# Nanobody substitutions against a Paenibacillaceae IDEAL domain-containing protein

Target sequence: MNNISKQAIWQAVNSDEYGDWLVEIAQEHTRLARELIVNKHLTDENKEIFAARIEQLRKERDSILRQFEGR

Starting nanobody, numbered sequentially along the chain: ELQLVESGGGLVQAGGSLTVSCAASGDNFVILIMGWSRQAPGKERELVAEIYANGRINYADTVKGRFTISRDNAKNTLYLQMNSLKPEDTAMYYCAALTLRGSGNFGLHWGQGTQVTVSG

Modelled complex:
């Protein structure tokens, strides 16, 4: 998925089916990404778990945004 | 790049009212959530109120009925009207926004904060 338009993102966010889900994805992705950068106490195992979860969230985001691509 | 600038903080007596504002500027993103958090000395930062892009609003229990969040989309400005202020509301108030860009990248942005001090 390359460069979705601002209008398409807006439609996704205002969608009854996907809007809240997309926001939840954004919140969790942001939290995990920050932990990987600032938390000096993470073990290598925890870092791998966080990275896998981030990748899952990115796939879910892309699945949602694809519904609005080309609009 | 998103920039957030808070204003309107100050000293107010208990029972009084105050409005803080947050002006957002920038392009090439959609703001998913905007909101206010606060931090009092010696305490963790806590969510006060937030408004979603679709218009949904969430308040912390401690401010429900006293505070009102609103947004002027034409001015790209977020407001927090604070009524019936208590000394416990004394804190640095921070504006925050969570964004999504066309590349798919999320961003979390914070303002510098505006101090609200409630005396009496």
């Amino acid at each position: 998925m390359n460069n979705i338009s601002k209008q398409a993102i807006w439609q996704a966010v205002n969608s009854d089916e996907y809007g809240d889900w997309l926001v939840e994805i954004a919140q969790e992705h942001t939290r995990l990404a920050r932990e990987l950068i600032v938390n000096k106490h993470l073990t290598d195992e925890n870092k791998e778990i966080f990275a896998a979860r981030i990748e899952q969230l990115r796939k879910e985001r892309d699945s949602i945004l694809r519904q609005f691509e080309g609009r | 790049e998103l920039q957030l600038v808070e204003s309107g903080g100050g000293l107010v007596q208990a029972g009084g009212s105050l409005t803080v504002s947050c002006a957002a500027s920038g392009d090439n993103f959609v703001i998913l959530i905007m909101g206010w958090s606060r931090q009092a000395p010696g305490k963790e930062r806590e969510l006060v109120a937030e408004i979603y892009a679709n218009g949904r609003i969430n308040y912390a229990d401690t401010v429900k009925g006293r505070f009102t969040i609103s947004r002027d989309n034409a001015k790209n400005t977020l407001y927090l009207q604070m009524n019936s202020l208590k000394p416990e509301d004394t804190a640095m108030y921070y504006c925050a926004a969570l964004t999504l860009r066309g590349s798919g990248n999320f961003g979390l942005h914070w303002g510098q904060g505006t101090q609200v001090t409630v005396s009496g």

All structures and binding outcomes here were computed rather than measured.

## Design 1: L100I/G102D

L100I/G102D, binder against the target: a predicted improvement on the starting design. In CDR3, L100 had rested against target I9, L22 and L65, whereas I100 met target R61. D102 kept glycine's backbone hydrogen bond with target I4. Binder V30, Y52 and N54 gained contacts with target V13, D20 and S15, respectively, so the benefit may have been indirect. Both substitutions were carried forward.

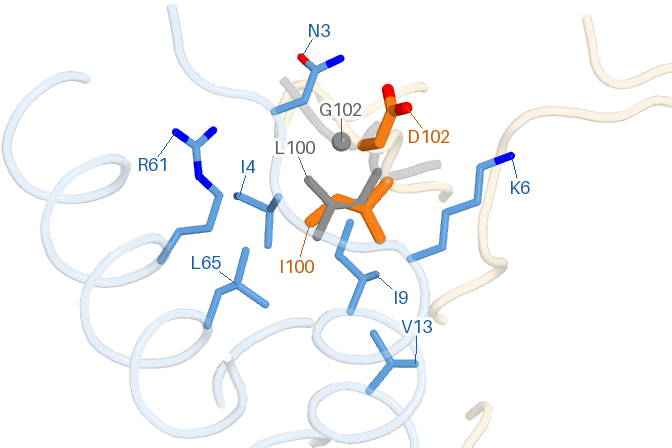
L100I/G102D near target I4, I9 and R61, with old side chains gray, new ones orange and target residues blue. These views use one predicted model apiece and draw its polar contacts as dashes; the description keeps to bonds found in a majority of the models.

## Design 2: I31R/L32D

The I31R/L32D substitutions greatly reduced predicted affinity for the target. In CDR1, L32 had lain against target V13, which I31 only grazed. The variant could not be placed reliably, though two charges plausibly suited this nonpolar spot poorly.

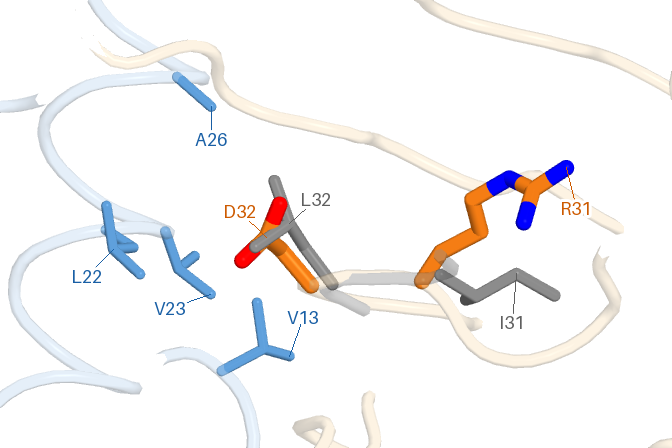
I31R/L32D laid onto the earlier pose, near target V13, L22 and V23.

## Design 3: I100M/F106W

Relative to the running best, I100M/F106W made the modelled interaction much weaker. In CDR3, M100 added target I9 and L65 to its R61 contact, while W106 kept phenylalanine's partners and hydrogen-bonded to target H29. However, binder V30, I33 and N54 lost contacts with target V13, V23 and S15, suggesting that the altered CDR3 unsettled the other loops.

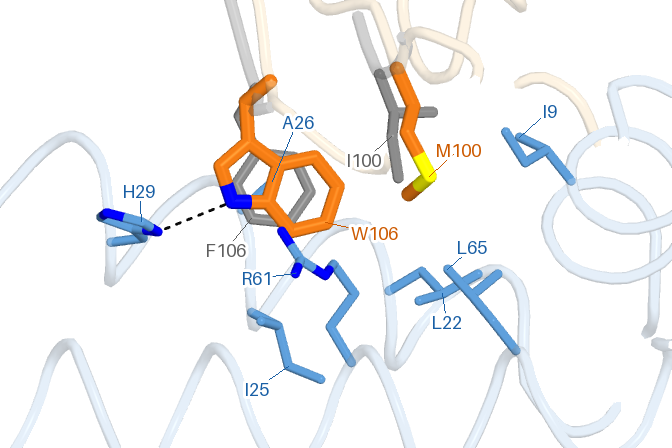
I100M/F106W near target I9, H29, R61 and L65.

## Design 4: I31M/E50T

For the binder carrying I31M/E50T, predicted association was strongly disfavored relative to the running best. M31 still only grazed target V13, and T50 in CDR2 gave up glutamate's faint contact with target Q27. These small changes explained little, although binder Y52 also lost target D20, and binder N54 lost target N14 and S15.

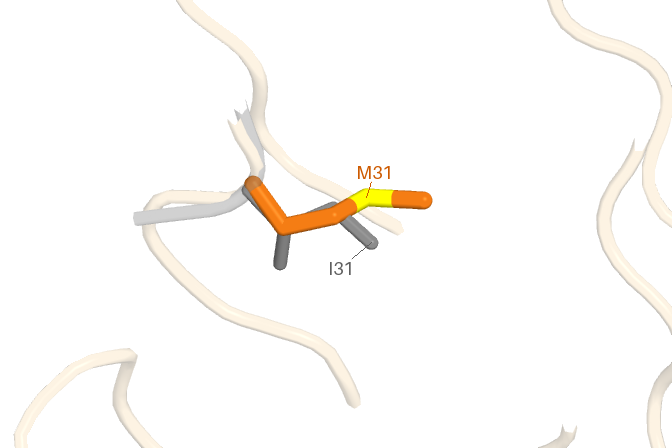
I31M, with no target residue close enough to draw.

## Design 5: Y52I/G104N

The computed outcome of Y52I/G104N for engagement of the target was a loss. Without the aromatic ring, I52 in CDR2 reached target V23 but no longer D20. N104 in CDR3 kept the backbone hydrogen bond to target R61 and added packing there. That gain may have been outweighed as binder N54 and L108 also lost contacts.

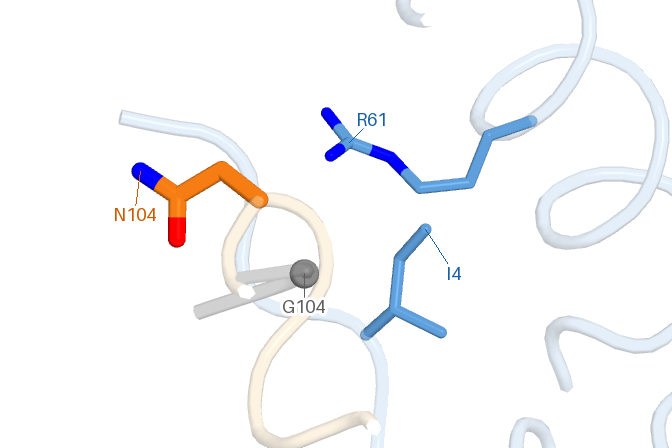
G104N beside target I4 and R61.

## Design 6: R56Y/G104F

Here R56Y/G104F was examined, and predicted binding was greatly diminished. In CDR2, Y56 traded arginine's salt bridge with target D20 for contact with target V23. F104 lost the backbone hydrogen bond to target R61 and found no stable partner. The binder shifted on the target, perhaps because both polar anchors were gone.

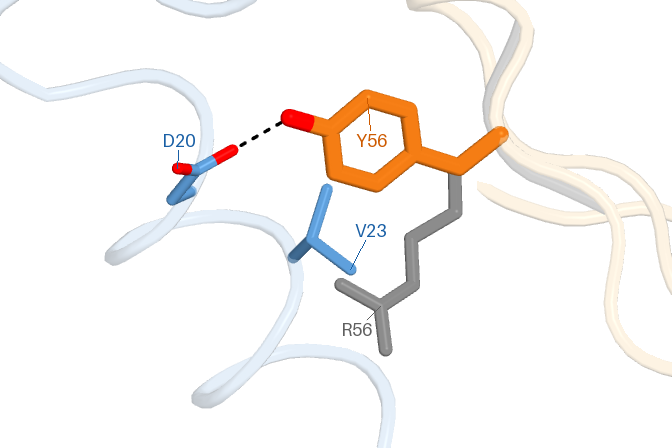
R56Y near target D20 and V23, with the old binder laid onto the new pose.

## Design 7: G104S/F106V

G104S/F106V, binder against the target: a large predicted regression from the running best. F106 had spanned target I25, A26, H29 and R61, but the smaller valine reached only A26 and H29. S104 lost the backbone hydrogen bond to target R61, so together they probably loosened CDR3's hold there.

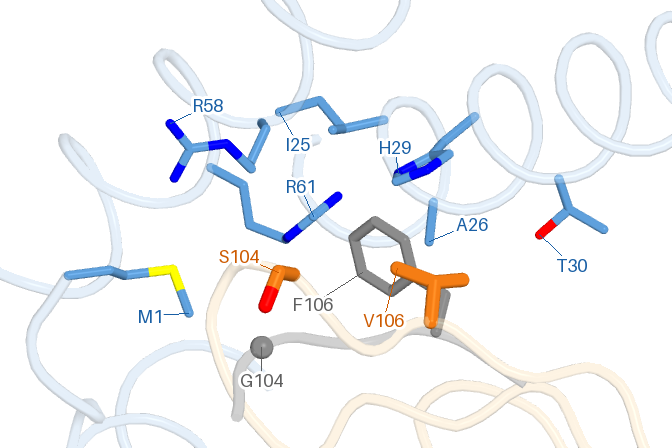
G104S/F106V near target I25, A26, H29 and R61.

## Design 8: V30I/R56H

The V30I/R56H substitutions enhanced predicted affinity for the target. In CDR1, the larger I30 kept target I9 and V13 and also reached W10. H56 replaced the salt bridge to target D20 with packing there and hydrogen bonds to target D16 and D20. Fuller nonpolar contact, the new hydrogen bonds or both could have helped. This design became the running best.

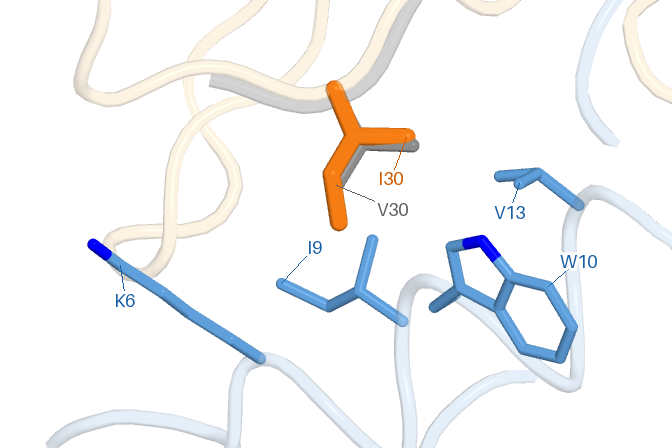
V30I beside target I9, W10 and V13.

## Design 9: N54R/G104V

Relative to the running best, N54R/G104V made the predicted interaction weaker. N54 in CDR2 had hydrogen-bonded to target S15, D16 and D20; R54 formed salt bridges with both aspartates. V104 added packing against target R61 and L65. Yet binder H56 lost target D20, and binder D102 lost its bond with target I4, suggesting that the larger residues displaced their neighbors.

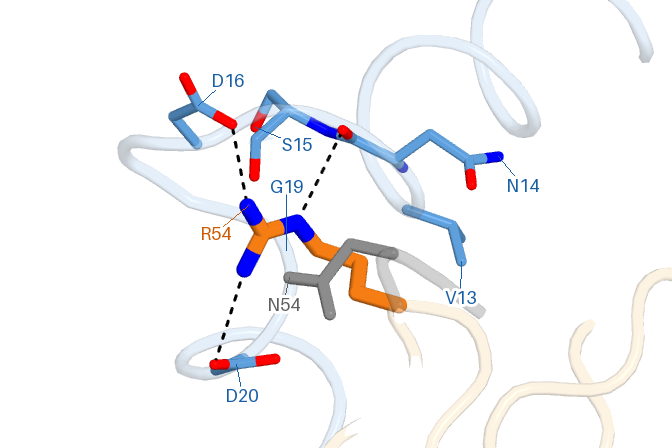
N54R near target N14, S15, D16 and D20.

## Design 10: D102Y/G104D

For the binder carrying D102Y/G104D, modelled association was disfavored relative to the running best. Y102 lost the backbone hydrogen bond with target I4 and only skimmed the target's N-terminal region, a possible cause. D104 retained the backbone bond to target R61 but formed no salt bridge, despite the opposite charges.

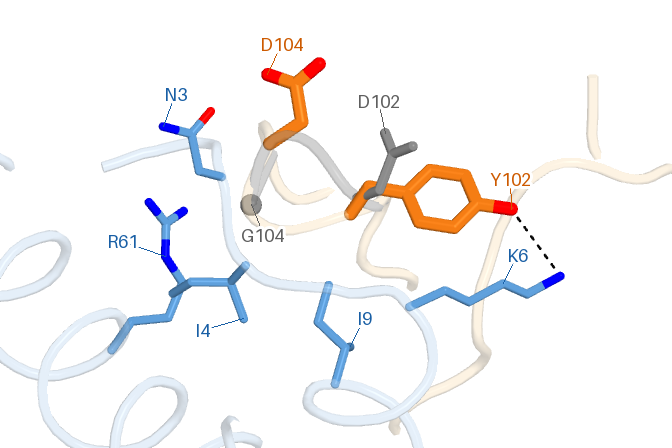
D102Y/G104D near target I4, I9 and R61.

## Design 11: I33L/R101K

The predicted outcome of I33L/R101K for engagement of the target was essentially no change. Both substitutions conserved the chemistry: L33 in CDR1 still lay against target V23, and K101 in CDR3 still just brushed target I9. Binder L98 and L108 lost target Q27 and T30 without evident net cost. The pair was not carried forward.

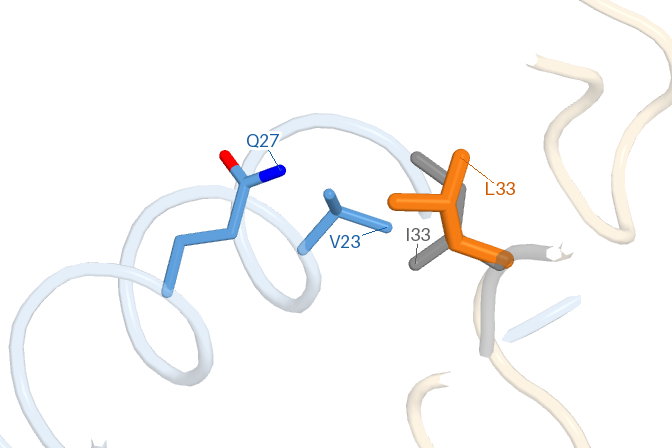
I33L beside target V23 and Q27.

## Design 12: N28F/I100T

Here N28F/I100T was examined, and computed binding was sharply diminished. F28 in CDR1, like asparagine, hardly reached target K6. The smaller, more polar T100 kept little of isoleucine's packing against target I9, which may have mattered more. Binder I33 also lost target V23, and binder H56 its hydrogen bond to target D20.

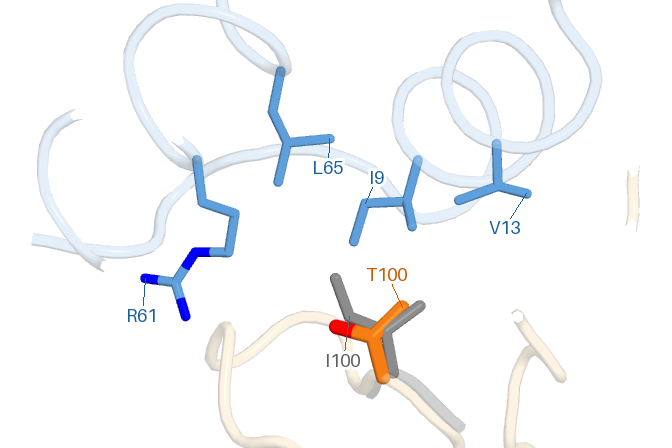
I100T near target I9, V13, R61 and L65.

## Design 13: I100N/R101P

I100N/R101P, binder against the target: a severe predicted regression from the running best. I100 had sat against target I9, with R101 at its fringe. No dependable structure emerged, but asparagine may have been too polar there, and proline may have distorted CDR3.

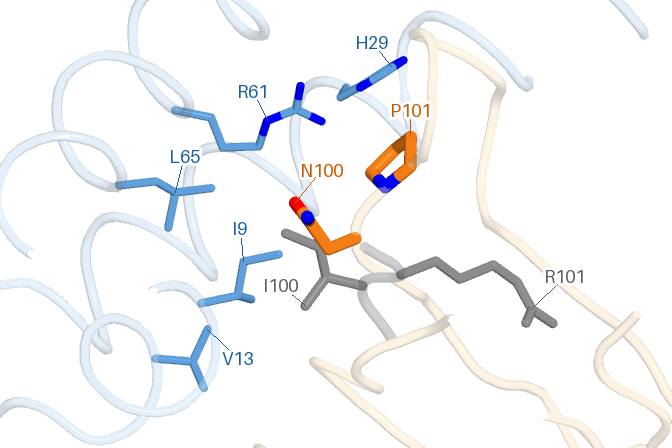
I100N/R101P near target I9, R61 and L65.

## Design 14: N54Y/D102K

The N54Y/D102K substitutions greatly reduced expected affinity. The bulky Y54 lost asparagine's hydrogen bonds to target S15, D16 and D20, and binder Y52 and H56 also parted from D20. K102 kept the backbone bond with target I4 despite the charge reversal, making CDR2 the likelier source of the loss.

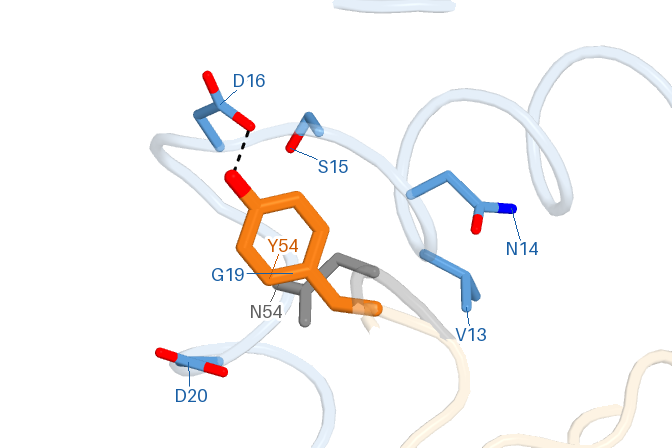
N54Y near target N14, S15, D16 and D20.

## Design 15: I30E/S103H

Relative to the running best, I30E/S103H made the modelled interaction weaker. E30 kept target I9 and W10 but lost V13, and its charge probably suited that hydrophobic patch poorly. H103 in CDR3 remained peripheral, like serine, although neighboring binder D102 lost its bond with target I4.

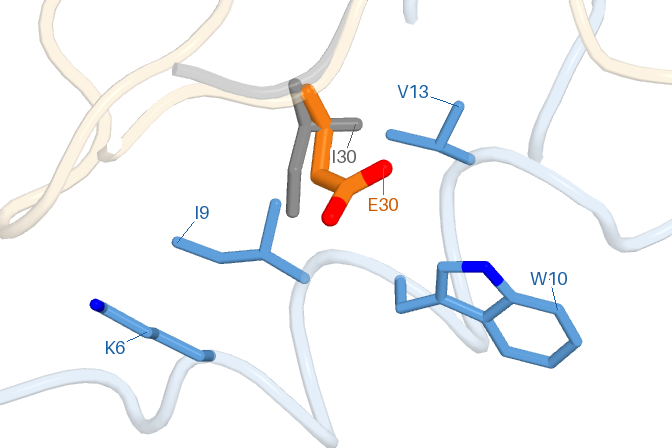
I30E beside target K6, I9, W10 and V13.

## Design 16: L98F/I100V

For the binder carrying L98F/I100V, predicted association was heavily disfavored relative to the running best. In CDR3, L98 had fitted against target A26 and Q27, and I100 against target I9. The variant's placement was uncertain, so crowding by phenylalanine and valine's shorter reach remained conjectures.

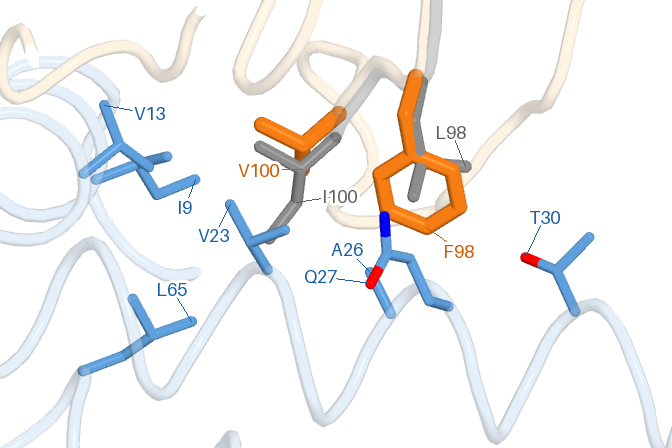
L98F/I100V laid onto the earlier pose, near target I9, A26 and Q27.

## Design 17: H56D/I57T

The computed outcome of H56D/I57T for engagement of the target was a large loss. Where histidine had hydrogen-bonded to target D16 and D20, D56 put a negative charge beside D20, probably repelling it. Binder N54 also lost its bonds to the target backbone. Neither residue at binder position 57 made lasting contact.

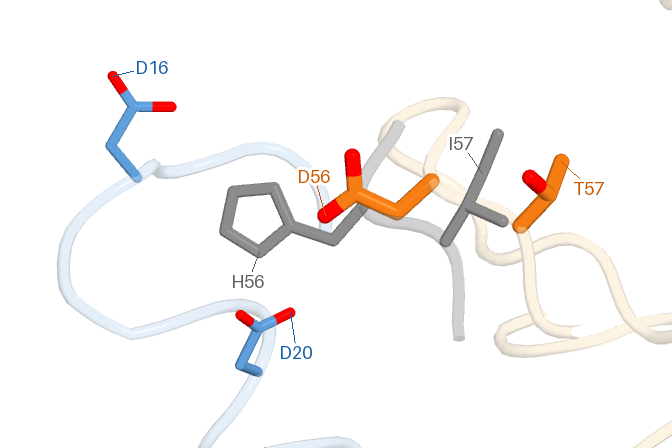
H56D/I57T near target D16 and D20.

## Design 18: Y52N/N54Y

Here Y52N/N54Y was examined, and predicted binding was greatly diminished. The exchange removed the ring that had covered target D20 and V23, along with the amide side chain beside target S15 and D16. Each probably needed its original place, though the variant gave no reliable structure to confirm this.

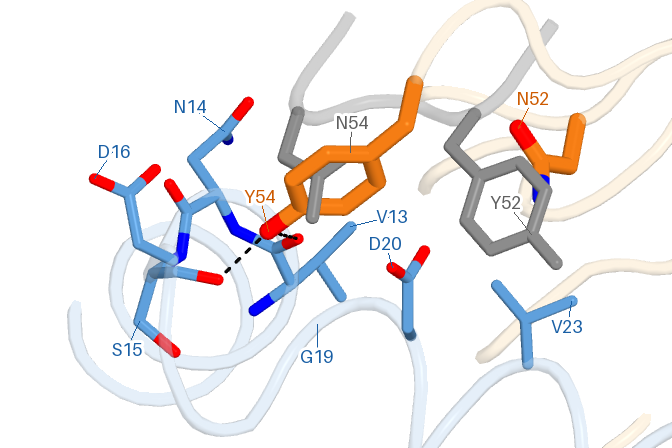
Y52N/N54Y near target S15, D16, D20 and V23.

## Overall best design

Design 8 was the best overall, carrying V30I/R56H/L100I/G102D. It had a confidently modelled interface and was predicted to bind better than the starting nanobody.

Final sequence: ELQLVESGGGLVQAGGSLTVSCAASGDNFIILIMGWSRQAPGKERELVAEIYANGHINYADTVKGRFTISRDNAKNTLYLQMNSLKPEDTAMYYCAALTIRDSGNFGLHWGQGTQVTVSG

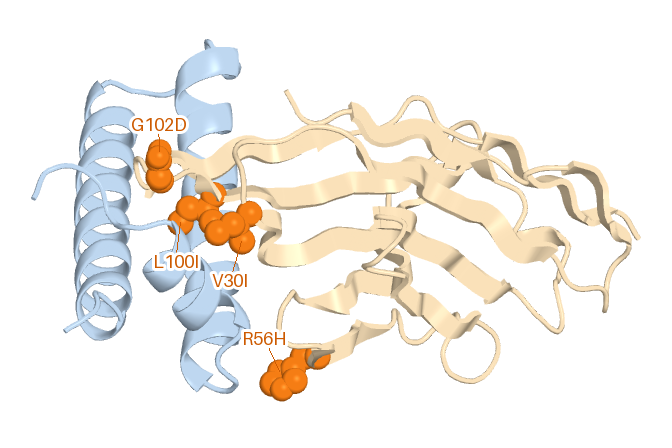
The final complex, with the target pale blue, the binder pale orange and side chains that differ from the start as orange spheres.

## What the predictions favored

In CDR1, the predictions favored aliphatic side chains: I30 and L32 on the target's I9, W10 and V13 patch, and isoleucine or leucine at 33 against target V23. In CDR2, they favored aromatic Y52 over target D20 and V23, with the compact hydrogen-bonding N54 and H56 facing target D16 and D20.

In CDR3, they favored hydrophobic L98, F106 and L108 along the target helix from I25 to T30, and I100 against target I9. Binder D102 and G104 held target I4 and R61 through the backbone.

Because substitutions came in pairs, single-position preferences remained inferences. The predictions argued against charges at binder positions 30 and 32, an acid at 56, bulk at 54 or 98, polar residues at 100, and replacing G104 or F106. Even added contacts tended to be unhelpful when existing hydrogen bonds elsewhere were lost.